# Side-chain recognition between a minibinder and a bacterial effector binding domain

The surface covered by this binder spans a helix, neighboring strands and several loops, mixing nonpolar side chains with many acidic ones. It belongs to the effector binding domain of a transcription activator from Bacillota.

Target sequence: MNYRIEQKDAFTIVGVKKRFSHIEGLGENIGRMWSETSAETFEQIAGLGDTEPYGLLGVYSGMYDDNTTDYYIATTTKKSCPETLCELEIPSLTWAIFEITGPMPTAMAEIWGRIFSEWFPTSGYKHAEAPEVEWYSKGDLSATDYKSEIWIPVIKE

Starting minibinder, 88 residues: SKKIRMKIKQIVHINEAVMPGNEEVSEALEKLLYAILKVDNALEKLEELKEFLKEMNKKKDEGMSQEELAEIIIDYIKNFEKEVLKEI

The two are predicted to dock like this:
Amino acid sequence: MNYRIEQKDAFTIVGVKKRFSHIEGLGENIGRMWSETSAETFEQIAGLGDTEPYGLLGVYSGMYDDNTTDYYIATTTKKSCPETLCELEIPSLTWAIFEITGPMPTAMAEIWGRIFSEWFPTSGYKHAEAPEVEWYSKGDLSATDYKSEIWIPVIKE
Amino acid sequence: SKKIRMKIKQIVHINEAVMPGNEEVSEALEKLLYAILKVDNALEKLEELKEFLKEMNKKKDEGMSQEELAEIIIDYIKNFEKEVLKEI
């Protein structure tokens, strides 16, 4: 697996938010959210993006006591959040950033699984209690050379 | 418990990697997870389930077909659920 460790300052994301069960149909429900989000909404979100990390993000806010998570489709901005969107502040964190090449959703789902099954057991890091980030490059999500990343907040053991 | 919730997240992600888009496996896994959440030793049961799915991922990497993987995983999950339900 191709990965890097980076310290990043806090940043604020703005986008649309939905709450999903972590147990029941998480991948299907997130996929549906992406497909049902309108072109107008994507354009609104994209138009707000003005700082690193540039581009479109999928963000898991964390796990709640009822086994749910809030998931955001968002961009990073210093601008004020419009009334029709939701914002989340991502704290200053050390990130394990996994670089992915391949078509969505399969390429990313494989790496998510390998992070927990193969990487964490031998990495010397533990998962921090903080949001997780998916970064999506521009272009055709179905392309065999499509680029994306998974960002896992970590603490060195 | 945060440890239990983290383990559930890990298991769900590993299963999606092993059995992408398989509704029958996903539904069986969901039932097992809800049963595990009802026992006192849930974290221990989740560790056992995680280790099984890690082994299935290795078998996938070694070339086992999706059909054969699904048969093994569903059989394991249903037997595991049966054993867990005896402890409730």

All structures and binding outcomes here are computed, and none has been measured. Each mutant is made from the running best and compared with it. Residues belong to the binder unless assigned to the target.

## Arg5Gln

Arg5, in helix 1, lies against target Met63, Tyr64 and Asp65, forming a salt bridge with the aspartate. According to the prediction, Arg5Gln binds better than the starting design and becomes the running best. Glutamine keeps the target Met63 contact and hydrogen-bonds to target Asn67 and the Tyr64 backbone, suggesting that a shorter, neutral amide suits this loop.

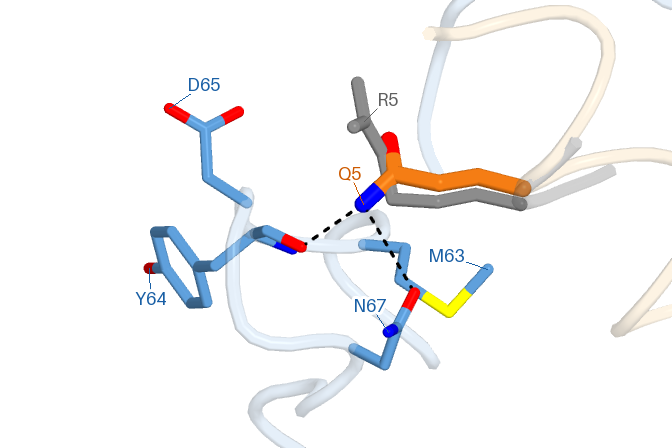
Arg5Gln, with the old side chain gray, the new one orange, and target Met63, Tyr64, Asp65 and Asn67 blue. These views use one predicted model apiece and draw its polar contacts as dashes; the text follows the consensus of the predictions, so the two can differ.

## Ile8Glu

Ile8, in helix 1, rests on target Ile23. For the binder carrying Ile8Glu, predicted association is strongly disfavored relative to the running best. No reliable bound arrangement emerges, plausibly because burying a carboxylate against a hydrocarbon is costly.

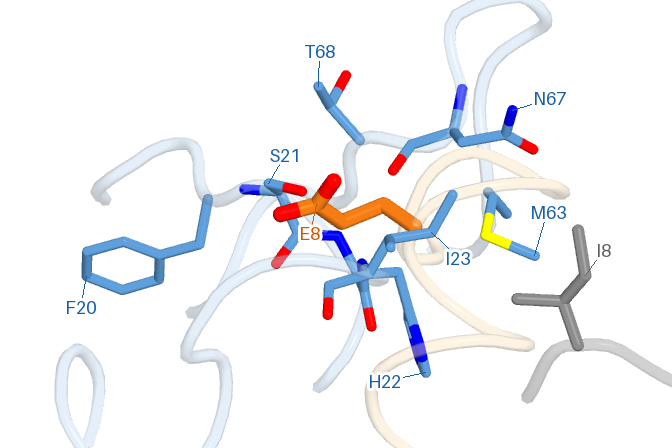
Ile8Glu superimposed on the earlier design's pose, near target His22, Ile23, Met63 and Asn67.

## Ile8Leu

Ile8Leu presents target Ile23 with an isomer of its original partner. In this model, the mutation leaves binding no better or worse, and isoleucine stays. Leucine makes the same contact, so the exact branching seems unimportant.

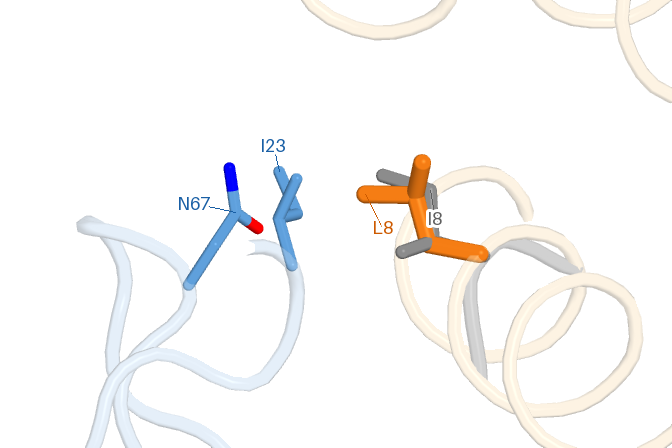
Ile8Leu beside target Ile23 and Asn67.

## Lys9His

Lys9, in helix 1, meets target His22 and Phe116 and forms a salt bridge with target Glu132. The predicted affinity of Lys9His is higher than that of the running best, and the mutation is carried forward. Histidine hydrogen-bonds to target Glu132 and lies against Met63 and Phe116, where a compact ring may combine packing and polar bonding better than lysine does. Elsewhere, Met6 gains contact with target Met63, while the losses include Gln5's bond to the target backbone.

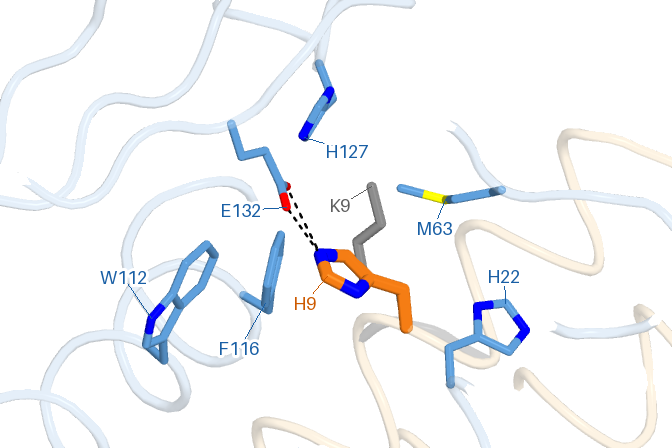
Lys9His among target His22, Met63, Phe116 and Glu132.

## Ile8Tyr

Ile8 now touches target His22 as well as Ile23, and Ile8Tyr introduces an aromatic ring there. This mutant is expected to bind far worse than the running best. Tyrosine still reaches target Ile23 but loses His22; its bulk and flat shape probably fit poorly.

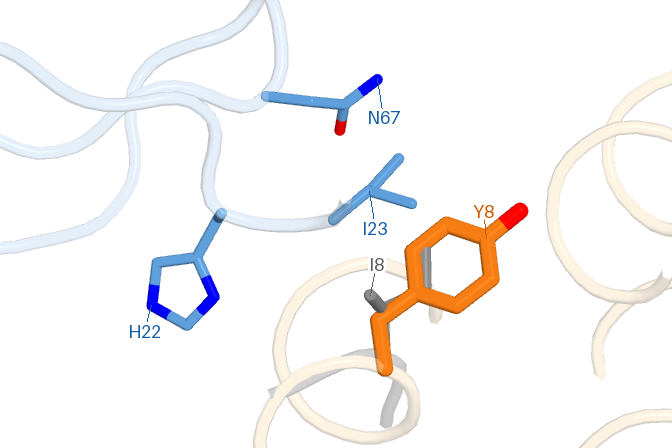
Ile8Tyr with target His22, Ile23 and Asn67.

## Asp61Ser

Asp61, in helix 3, pairs with target Arg114 but sits near the like charges of target Glu110 and Glu118. The prediction has Asp61Ser binding no differently from the running best, and it is not kept. Serine only grazes target Glu118, so relief from repulsion may offset the lost salt bridge.

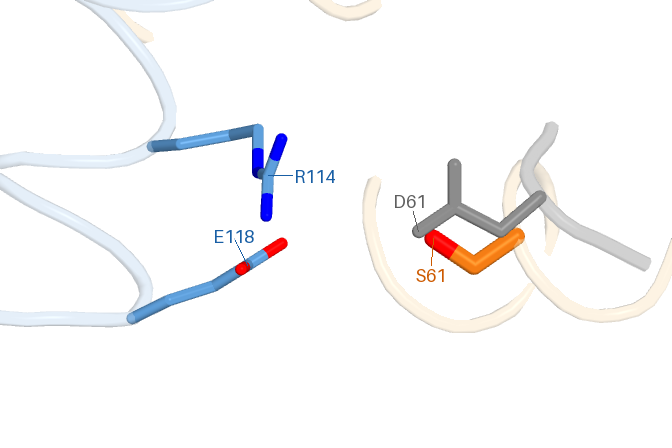
Asp61Ser near target Arg114 and Glu118.

## Met6Arg

Met6, in helix 1, contacts target Met63 and His127. With Met6Arg, computed association is on par with the running best, and methionine remains. Arginine keeps target Met63 and trades His127 for a salt bridge to Glu129, apparently an even exchange.

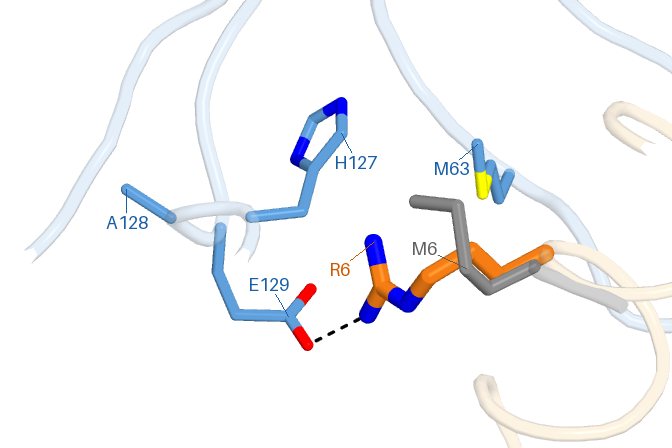
Met6Arg with target Met63, His127 and Glu129.

## Glu16Ile

Glu16, in helix 1, only brushes target Ala109. In this model, Glu16Ile appears to leave binding unchanged and is not retained. Isoleucine scarcely reaches target Gly27 and Ala109, which suggests a peripheral position, although Val12 gains contact with target Leu26.

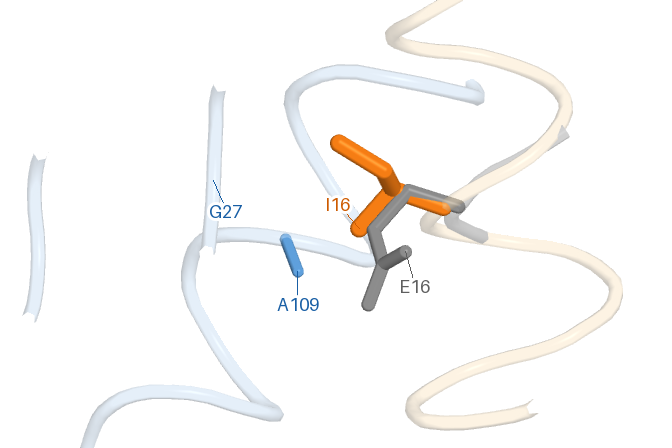
Glu16Ile near target Gly27 and Ala109.

## Leu37His

Leu37, in helix 2, makes marginal contact with target Ile23 and Asn67. Predicted affinity for Leu37His is far lower than for the running best, and the mutant cannot be placed on the target with confidence. Such light contacts do not explain the loss; leucine may support the binder's own helix packing.

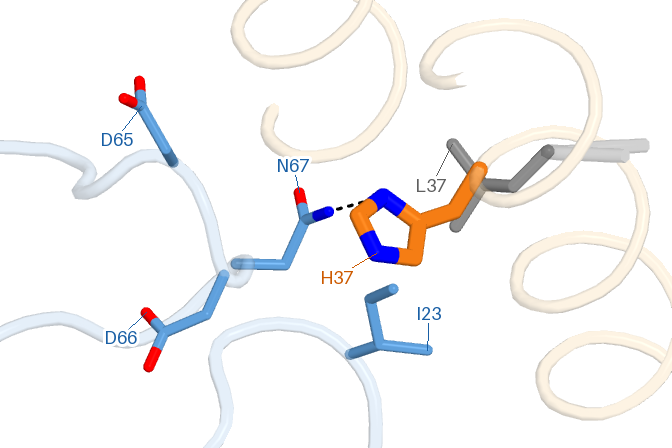
Leu37His with target Ile23, Asp65, Asp66 and Asn67.

## Asp61Gln

Asp61Gln replaces the salt-bridge partner of target Arg114 with a neutral amide. The mutant is expected to bind about as well as the running best, so aspartate stays. Glutamine just reaches target Glu110; as with serine, attraction and repulsion seem to disappear together.

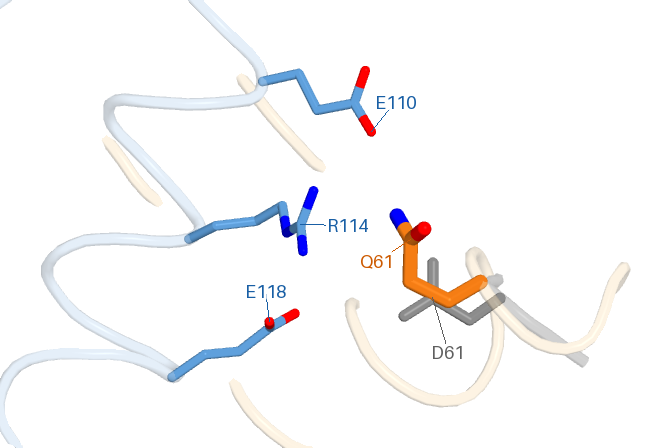
Asp61Gln near target Glu110, Arg114 and Glu118.

## Ile14His

Ile14, in helix 1, sits on the target helix at Gly113, Phe116 and Ser117. According to the prediction, Ile14His binds far worse than the running best. Histidine retains only target Ser117, with which Lys54 loses contact. A polar ring probably fails to fill the hollow over the glycine.

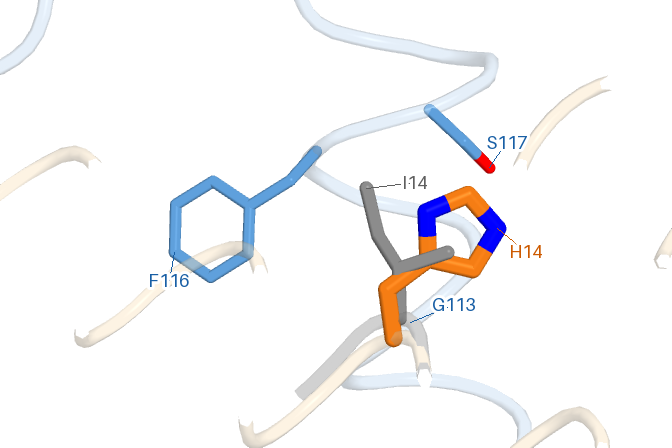
Ile14His against target Gly113, Phe116 and Ser117.

## Ile8Arg

Ile8Arg puts a long, cationic side chain where isoleucine meets target His22 and Ile23. Its modelled association is strongly disfavored relative to the running best, and no dependable complex is obtained. Taken with the glutamate result, this suggests that the site accepts neither charge.

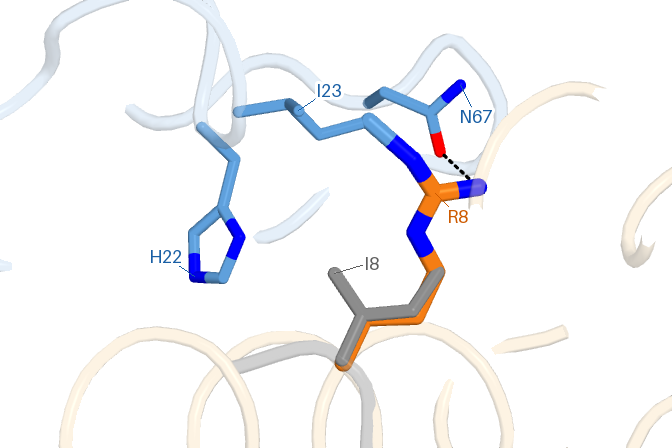
Ile8Arg with target His22, Ile23 and Asn67.

## Asn57Glu

Asn57, in helix 3, lightly touches target Ser117 and Glu118. In this model, Asn57Glu leaves binding no better or worse and is set aside. Glutamate lies along target Arg114, forms a salt bridge with it and hydrogen-bonds to target Ser117. Desolvation and repulsion from target Glu118 may cancel these gains.

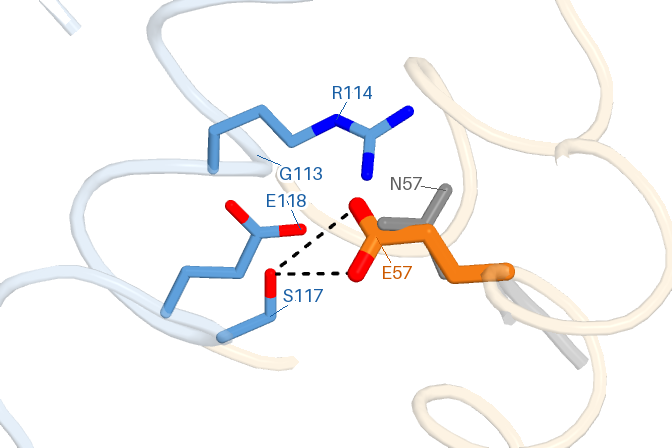
Asn57Glu beside target Arg114, Ser117 and Glu118.

## Ile14Lys

Ile14Lys places a flexible amine where isoleucine covers target Gly113, Phe116 and Ser117. Computed affinity is far lower than that of the running best. Lysine hydrogen-bonds to target Ser117 and the Gly113 backbone but, like histidine, loses Phe116. Polar bonds seem a poor substitute for nonpolar packing here.

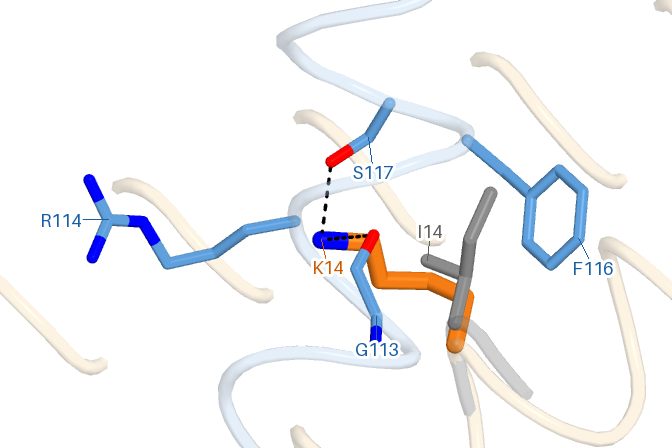
Ile14Lys against target Gly113, Phe116 and Ser117.

## Val12Leu

Val12, in helix 1, skims target His22. Val12Leu is expected to bind much as the running best does, and valine stays. Leucine only brushes target His22 and Ile23, so its extra carbon probably buries little surface.

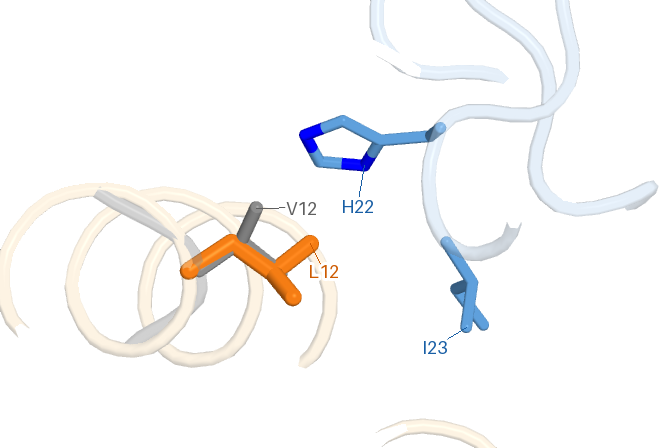
Val12Leu near target His22 and Ile23.

## Asn57Met

Asn57Met puts a flexible thioether in place of the amide that grazes target Ser117 and Glu118. According to the prediction, this mutant binds better than the running best, and it is kept. Methionine rests against target Arg114, as glutamate does, and likely benefits from bringing no negative charge near target Glu118.

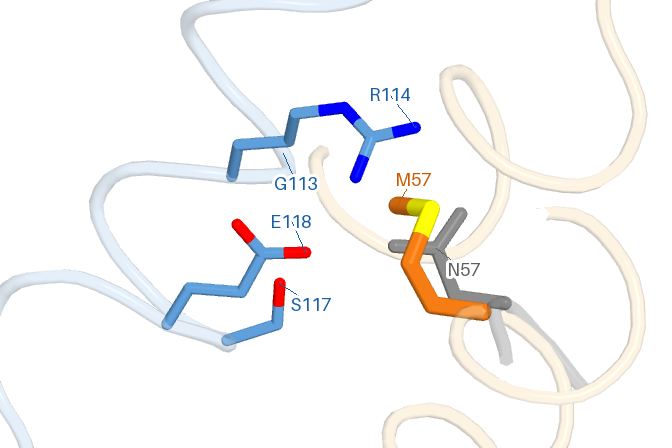
Asn57Met beside target Arg114, Ser117 and Glu118.

## Arg5Gln + Lys9His + Asn57Met

The best design overall carries Arg5Gln + Lys9His + Asn57Met and is predicted to bind far better than the start, with a confidently modelled interface.

Final sequence: SKKIQMKIHQIVHINEAVMPGNEEVSEALEKLLYAILKVDNALEKLEELKEFLKEMMKKKDEGMSQEELAEIIIDYIKNFEKEVLKEI

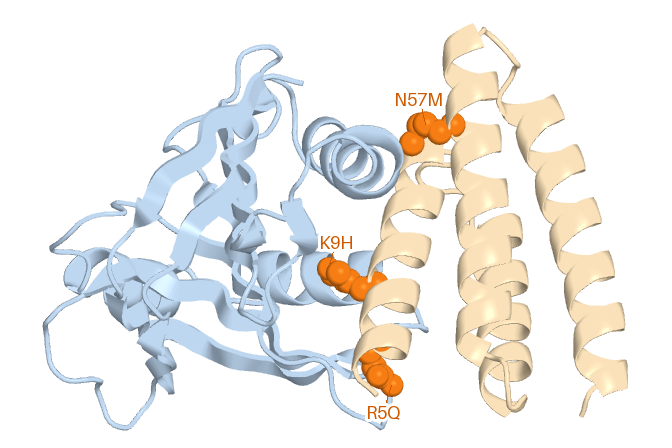
The whole final complex, target pale blue and binder pale orange, with Gln5, His9 and Met57 as orange spheres.

The predictions favor a binder anchored by aliphatic side chains on helix 1: isoleucine or leucine at position 8 against target Ile23, and isoleucine at 14 over target Gly113 and Phe116. They prefer glutamine at 5 beside target Asn67, histidine at 9 bonded to target His22 and Glu132, and methionine at 57 along target Arg114. Gln10 and His13 also cover target Phe116, while Glu30, Leu33 and Tyr34 surround target Ile23, though these positions are untested.

The substitutions tried at 6, 12, 16 and 61 make little predicted difference, and a new salt bridge is no guarantee of a gain. The changes to avoid, by these predictions, are a charge or a bulky aromatic ring at 8, a polar or charged side chain at 14, and histidine in place of Leu37.